# Shaping a minibinder for a BrnT family toxin

The target is a BrnT family toxin from Enterobacterales.

Target sequence: MDICYDPDKDVKNRRKHGYSLADSALLDWDEMVVYEDNRQPFDEIRLIGLTYGLARLGNRIFSVCFTEHEEVYRIISLRLATRKEIQRYAET

Starting binder sequence: NVYVPGAEGESPADQEARRRRRLKNAIFALFIMARGERGLPVTAEVEAEYRREIDENFEAWKARFYEVLAQDAANQ

Folding the sequences together gives this model.
């Protein structure tokens, strides 16, 4: 699995949420629950993933927004999951 | 529409184990978050205690998990 991201979005994500977009490599992608981001207009499909963090991200559920193209995941945002998102993760 | 990667071809027992593991992780995450929101320390010792409690008292923690989520929904 290959991950990429926009460095400007990475700066914004660190400022807003306290995580680098590169931290998404430490997510448990095998256990991830994925659904489409219905807030998106019409251009590219954005995905929301809910999953547990590994290593130094451990013991928390994260929400990652990303797109996939040719087996590369482009990370748009990464943050801790809300209580409602934790519930969604648990009930899937 | 929800998609769970890796479930295709997996036995029902393995699927159930995956769901149980996912639920335990969610319960842990919720109550660690709630503890942090109260300004209480979240140390490695606290995390280990929560993990042990959830493993040993799963049904009780599951019930409390859904009670908290239902209360949150009622307060929205």

Every structure and outcome here is a computer prediction, with nothing measured in a lab.

## The N-terminal loop and helix 1

Does Y3R/N25E make the starting design a weaker binder? No, predicted binding is about the same, and the start remains the working design. Binder position 3, in the N-terminal loop, keeps its packing and backbone hydrogen bond with the target's strand residue V34. In helix 1, the new glutamate rests against target Y52 as the asparagine did.

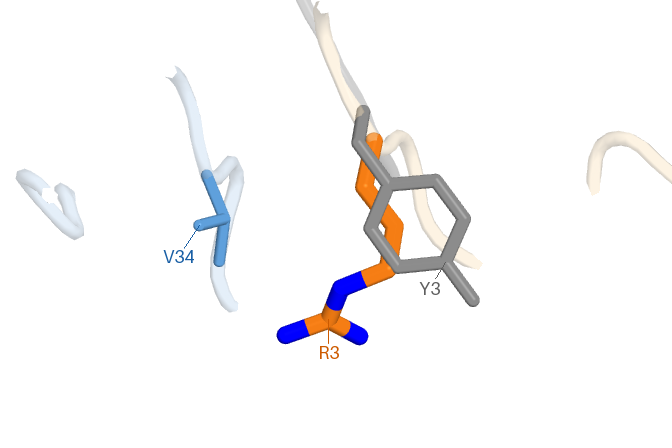
Y3R beside target V34, with the old side chain in gray, the new one in orange and the target's residues in blue. The close-ups each come from a single predicted structure, whose polar contacts are dashed; the description keeps to bonds found in a majority of the models.

After N25R/A29V, does the binder hold the target more or less avidly? More avidly, the prediction says, and this becomes the working design. Binder R25 stays against target Y52 and adds a salt bridge to D28. Where alanine reached only target I61, valine also meets Y52 and R60. Charge pairing, fuller packing or both may outweigh the contacts lost elsewhere, including binder E47's salt bridge to target R60.

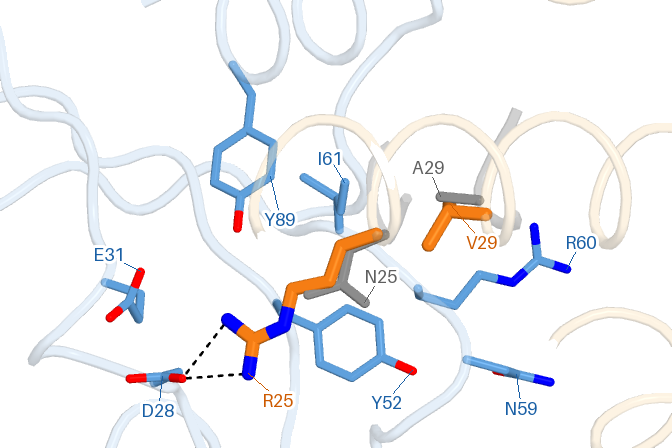
N25R/A29V among target D28, Y52, R60 and I61.

Can you tell whether P5L/E8R weakens binding? It is predicted to be equivalent, so neither substitution is kept. The loop's proline only grazed the target, whereas leucine lies against target W29, V34 and Y73 and forms a backbone hydrogen bond with M32. Binder position 8 has no lasting partner before or after. The added contacts leave the flat result unexplained.

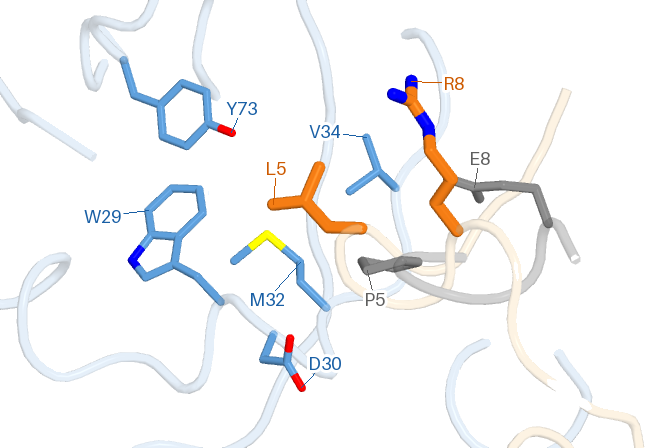
P5L/E8R with target W29, M32, V34 and Y73.

## The helices and the adjoining loop

Does L23F/F28E/F65I/Y66E make a weaker binder? Yes, weaker in the prediction, and it is set aside. In helix 1, F23 gains packing against target A90, but E28 largely lets go of target N59. In helix 3, position 65 loses target I86 and A90, and position 66 loses target E91. Removing so much aromatic surface is a plausible cause, though no single ring can be blamed.

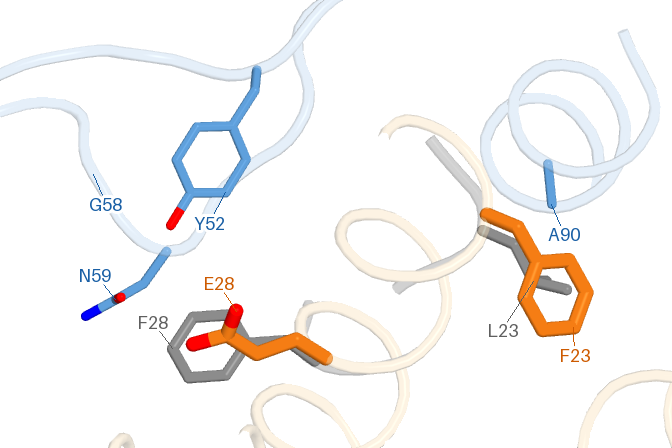
L23F/F28E with target Y52, G58, N59 and A90.

With P5L/R18G, is binding more or less avid? More avid, as modelled, and both enter the working design. Leucine again reaches target W29 and Y73 and pairs with the backbone of M32. Glycine in helix 1 gives up a hydrogen bond to target D30 and a salt bridge to E31, which binder R22 now takes over. Since P5L brought no gain alongside E8R, its benefit may depend on the accompanying substitution, or R18G may itself help.

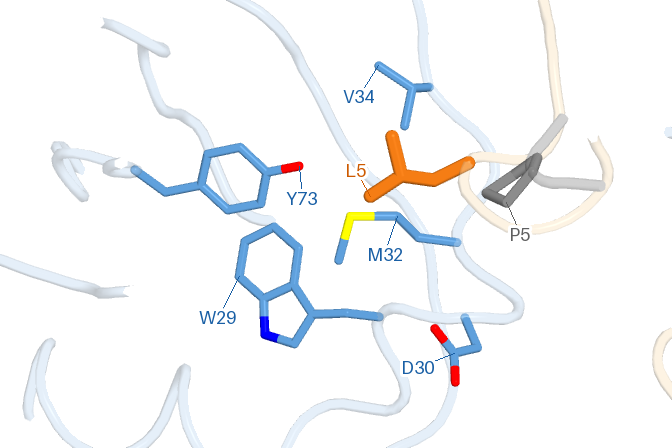
P5L with target W29, D30, M32, V34 and Y73.

Would you expect F28M/Y66V to weaken the binder? Computed binding is comparable, and the working design stands. Methionine takes over the phenylalanine's packing against target N59, while valine loses the tyrosine's contact with target E91. Neither ring seems indispensable here.

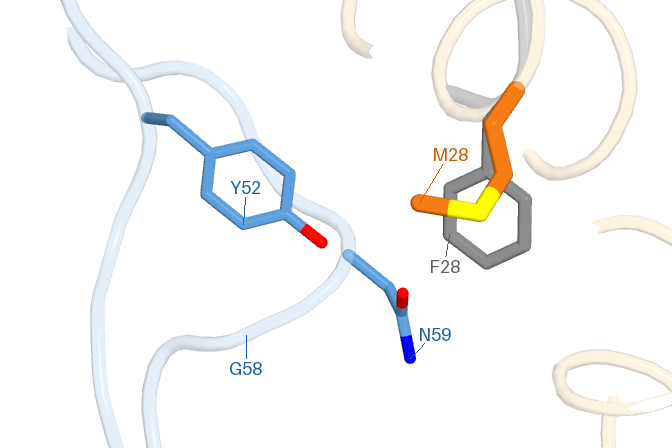
F28M beside target Y52, G58 and N59.

## The N-terminal tip and the helical face

Does V2E/E8R weaken binding? No, the prediction is essentially unchanged, and the pair is dropped. Binder position 2 trades target T92 for V33, Y35 and R88, forming a salt bridge with the last, while position 8 stays unengaged. A new salt bridge need not pay, perhaps because both charges must shed water to form it.

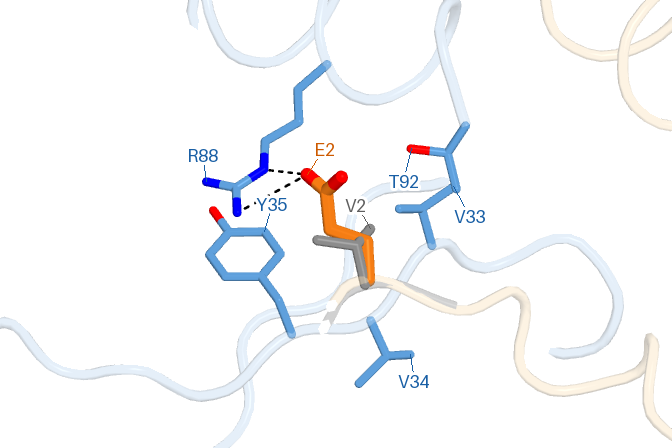
V2E among target V33, Y35, R88 and T92.

After N1L/R19I/L30E/L69T, is the target held more or less avidly? Far less avidly, by prediction, so none is kept. Binder position 1 remains peripheral, and T69 still meets target Q87. However, I19 mostly loses target T92, and binder M33 and Y66 part from target I86 and E91. E30 keeps the leucine's contact with target R83 and adds a salt bridge. Replacing two leucines with polar residues may unsettle the helical face, though the trial does not isolate this.

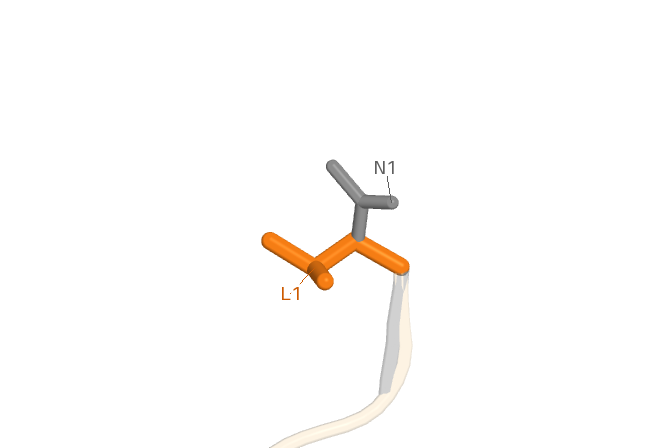
N1L, with no target residue near enough to be drawn.

Might V2I/R25K/E37D/R51Q give a weaker binder? It gives an equivalent one in the prediction, and the working design stays. Isoleucine adds target V33, Y35 and R88 to the valine's contact with T92. K25 retains target Y52 but loses the bridge to D28, D37 loses the bridge to target R83, and Q51 in helix 2 loses a hydrogen bond to target Y52. Either these polar links matter little or the new packing offsets them.

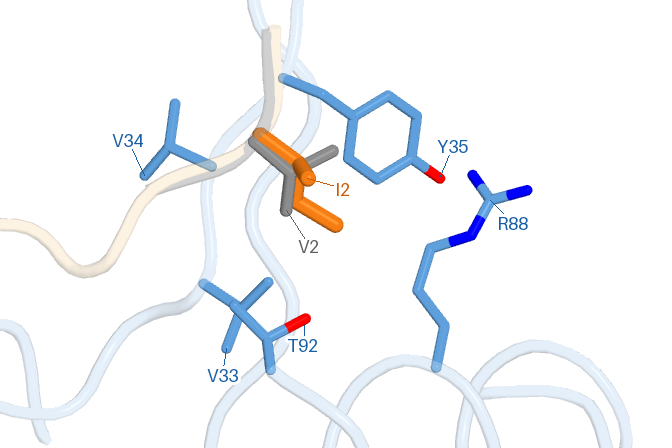
V2I among target V33, Y35, R88 and T92.

## Around target V34, Y52 and I61

Does Y3V/R19Y/V29E/E47V make the binder weaker? Yes, much weaker as computed, and it is discarded. E29 forms a salt bridge with target R60 and a hydrogen bond to the backbone of I61, but it leaves Y52 and puts a charge against the nonpolar side chains of I61 and I86, which is probably costly. The other substitutions could contribute: V3 keeps only its backbone bond to target V34, Y19 scarcely reaches target T92, and V47 loses target N59.

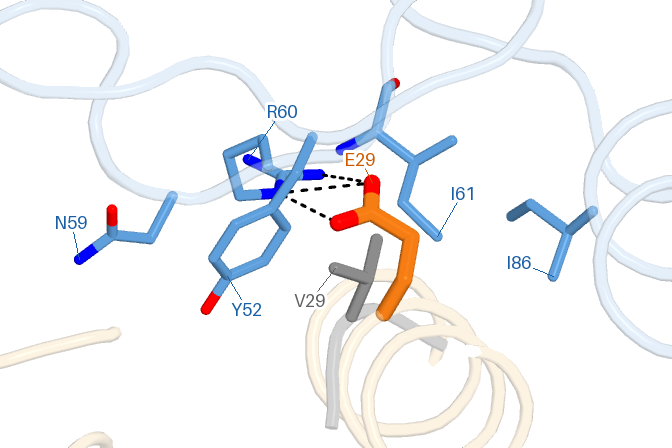
V29E among target Y52, R60, I61 and I86.

Do you suppose Y3R/R51Q weakens binding? Predicted binding is much the same, and neither is carried forward. R3 loses its packing against target V34 but preserves the backbone bond, and Q51 again gives up target Y52. Each substitution has now appeared in two neutral trials, suggesting that neither original side chain is essential.

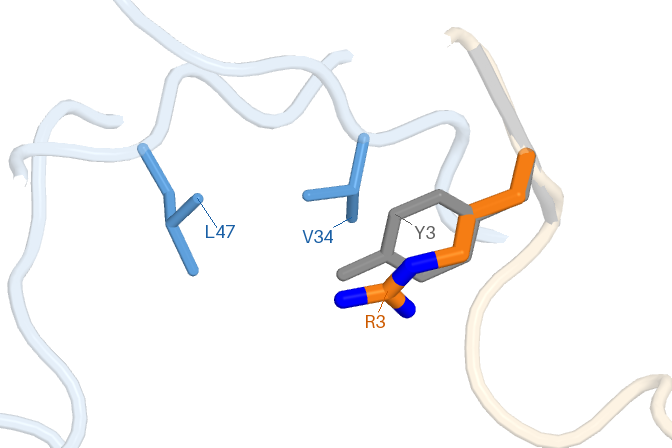
Y3R with target V34 and L47.

## Helix 1 and the target's C-terminal region

After E8R/F31S/A34V/E37D, is binding more or less avid? More avid, according to the prediction, and all four join the working design. Binder positions 8 and 31 have no stable target contact in either form, position 34 still only brushes target R83, and the shorter D37 this time keeps the salt bridge to it. Elsewhere, binder R51 and Y66 gain hydrogen bonds to target N59 and E91. The helices may settle differently, but the substituted residues' own contacts do not explain the gain.

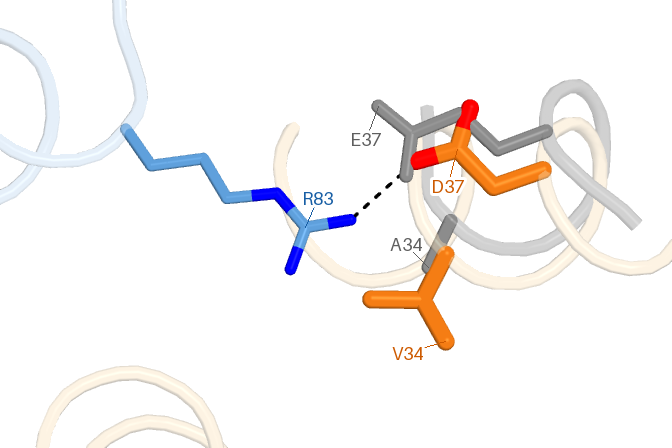
A34V/E37D beside target R83.

Does R22W/F28L make a weaker binder? Yes, predicted binding is far weaker, and the pair is rejected. Binder R22 bridged to target E31, lay against Y89 and hydrogen-bonded to the backbone of T92. Tryptophan touches all of these plus V33, and hydrogen-bonds to E31, but loses the salt bridge and the backbone bond. L28 also slips away from target N59. Since methionine was tolerated at 28, the arginine is the likelier loss, though leucine may simply fit less well.

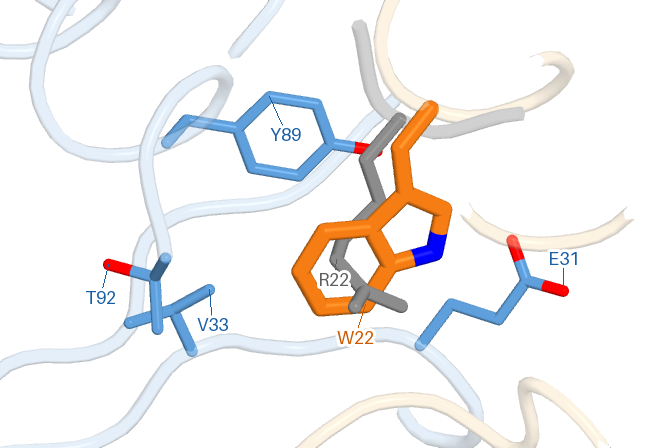
R22W among target E31, V33, Y89 and T92.

## The loop's edge and the surface from target Y52 to R83

Can you say whether Y3M/L5I/R25Y/D72A weakens the binder? It does in the prediction, so the working design holds. M3 and I5 lose their packing and their backbone bonds to target V34 and M32. Y25 keeps target Y52 and adds I61 and a hydrogen bond to the backbone of N59, but forfeits the bridge to D28, while A72 cannot bridge to target R83. A loosened loop and lost charge pairs are both plausible causes.

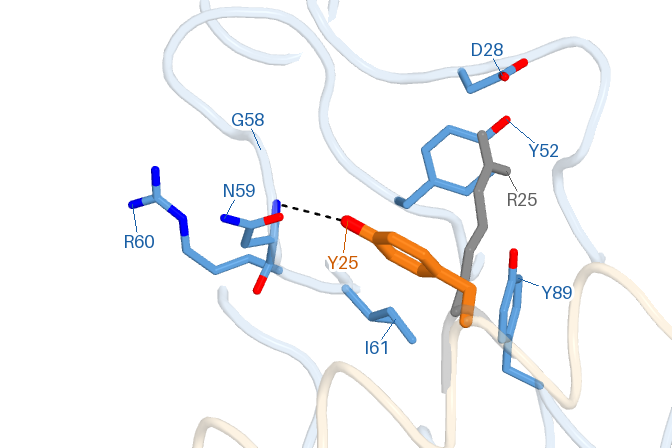
R25Y among target D28, Y52, N59 and I61.

With L5H/F28E/L30H/R51G, is the target bound more or less avidly? Less avidly, as modelled, and nothing is kept. H5 preserves the backbone bond to target M32 but swaps the leucine's packing for hydrogen bonds to W29 and Y73. E28 likewise trades packing against target N59 for a hydrogen bond to Y52. H30 hardly reaches target R83, and G51 loses its bonds to target Y52 and N59. The new polar contacts seem a poor exchange for the packing.

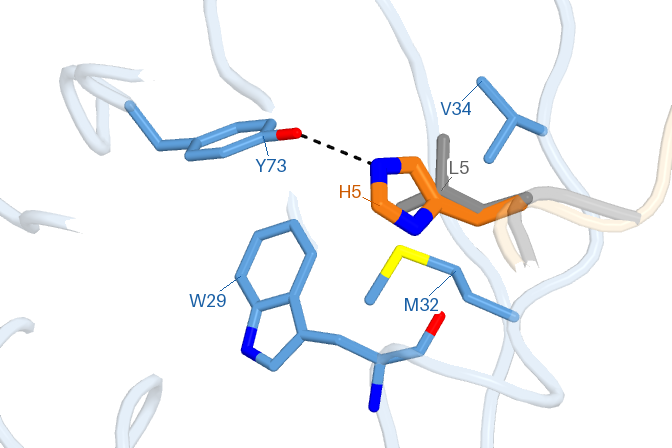
L5H with target W29, M32, V34 and Y73.

Does Y3F/V29L/L30H/E47V weaken binding? Yes, by a large predicted margin, and it is set aside. F3 keeps the tyrosine's contacts with target V34. The longer L29 retains target R60 and I61 but exchanges Y52 for I86. H30 loses target R83, and V47 loses the hydrogen bond to target N59. Positions 29 and 30 are natural suspects, but E47V has accompanied both replacements of V29, so their effects cannot be separated.

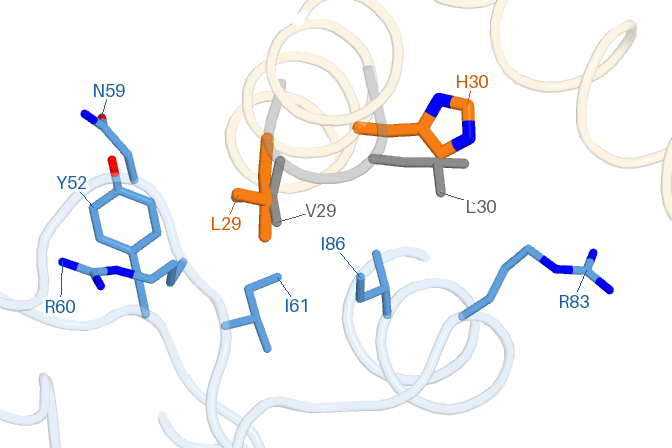
V29L/L30H among target Y52, R60, I61, R83 and I86.

Would you expect V4K/D72R to give a weaker binder? It is predicted to, and the working design is unchanged. K4 stays against target E31 and bonds to the backbone of D30, while binder G6 loses its own bond there. In helix 3, R72 replaces a salt bridge with a positive charge against target R83. Repulsion is a reasonable inference, though the loop change may share the cost.

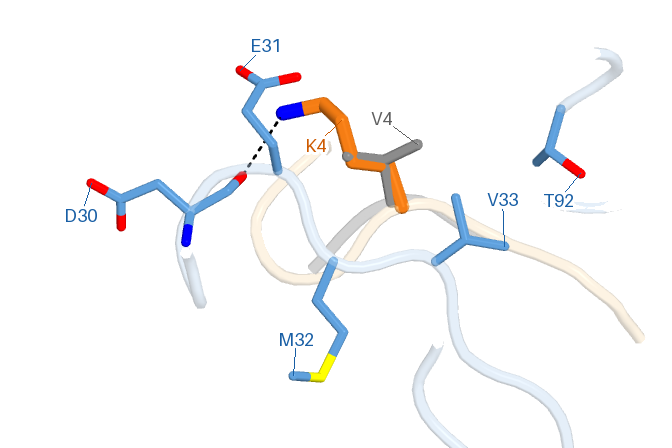
V4K with target D30, E31, M32, V33 and T92.

## The whole interface

The best design carries P5L/E8R/R18G/N25R/A29V/F31S/A34V/E37D. It is predicted to bind far better than the start, with a confidently modelled interface.

Final binder sequence: NVYVLGARGESPADQEAGRRRRLKRAIFVLSIMVRGDRGLPVTAEVEAEYRREIDENFEAWKARFYEVLAQDAANQ

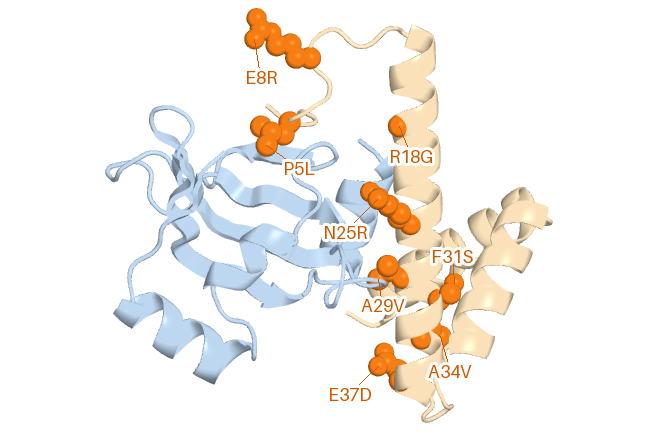
The final complex, with the target in pale blue, the binder in pale orange and side chains that differ from the start as orange spheres.

What does this target want from a binder? Substitutions always came in groups, so preferences at single positions are inferences. In the binder's loop, the predictions favor backbone pairing from positions 3, 5 and 6 to target V34, M32 and D30, with leucine at 5 against target W29 and Y73. Positions 2 and 3 allow some variety.

In helix 1, they favor arginine at 22 for target E31, a positive side chain at 25 near target D28 and Y52, a compact valine at 29 against target Y52, R60 and I61, and leucine at 30. Along the target's helix, they favor nonpolar packing from binder M33, F65 and L69, with acidic residues at 37 and 72 facing target R83.

The predictions argue against charge or extra bulk at binder position 29, polar residues at 5 and 30, tryptophan at 22 and a positive charge at 72. Added hydrogen bonds and salt bridges do not reliably make up for lost packing.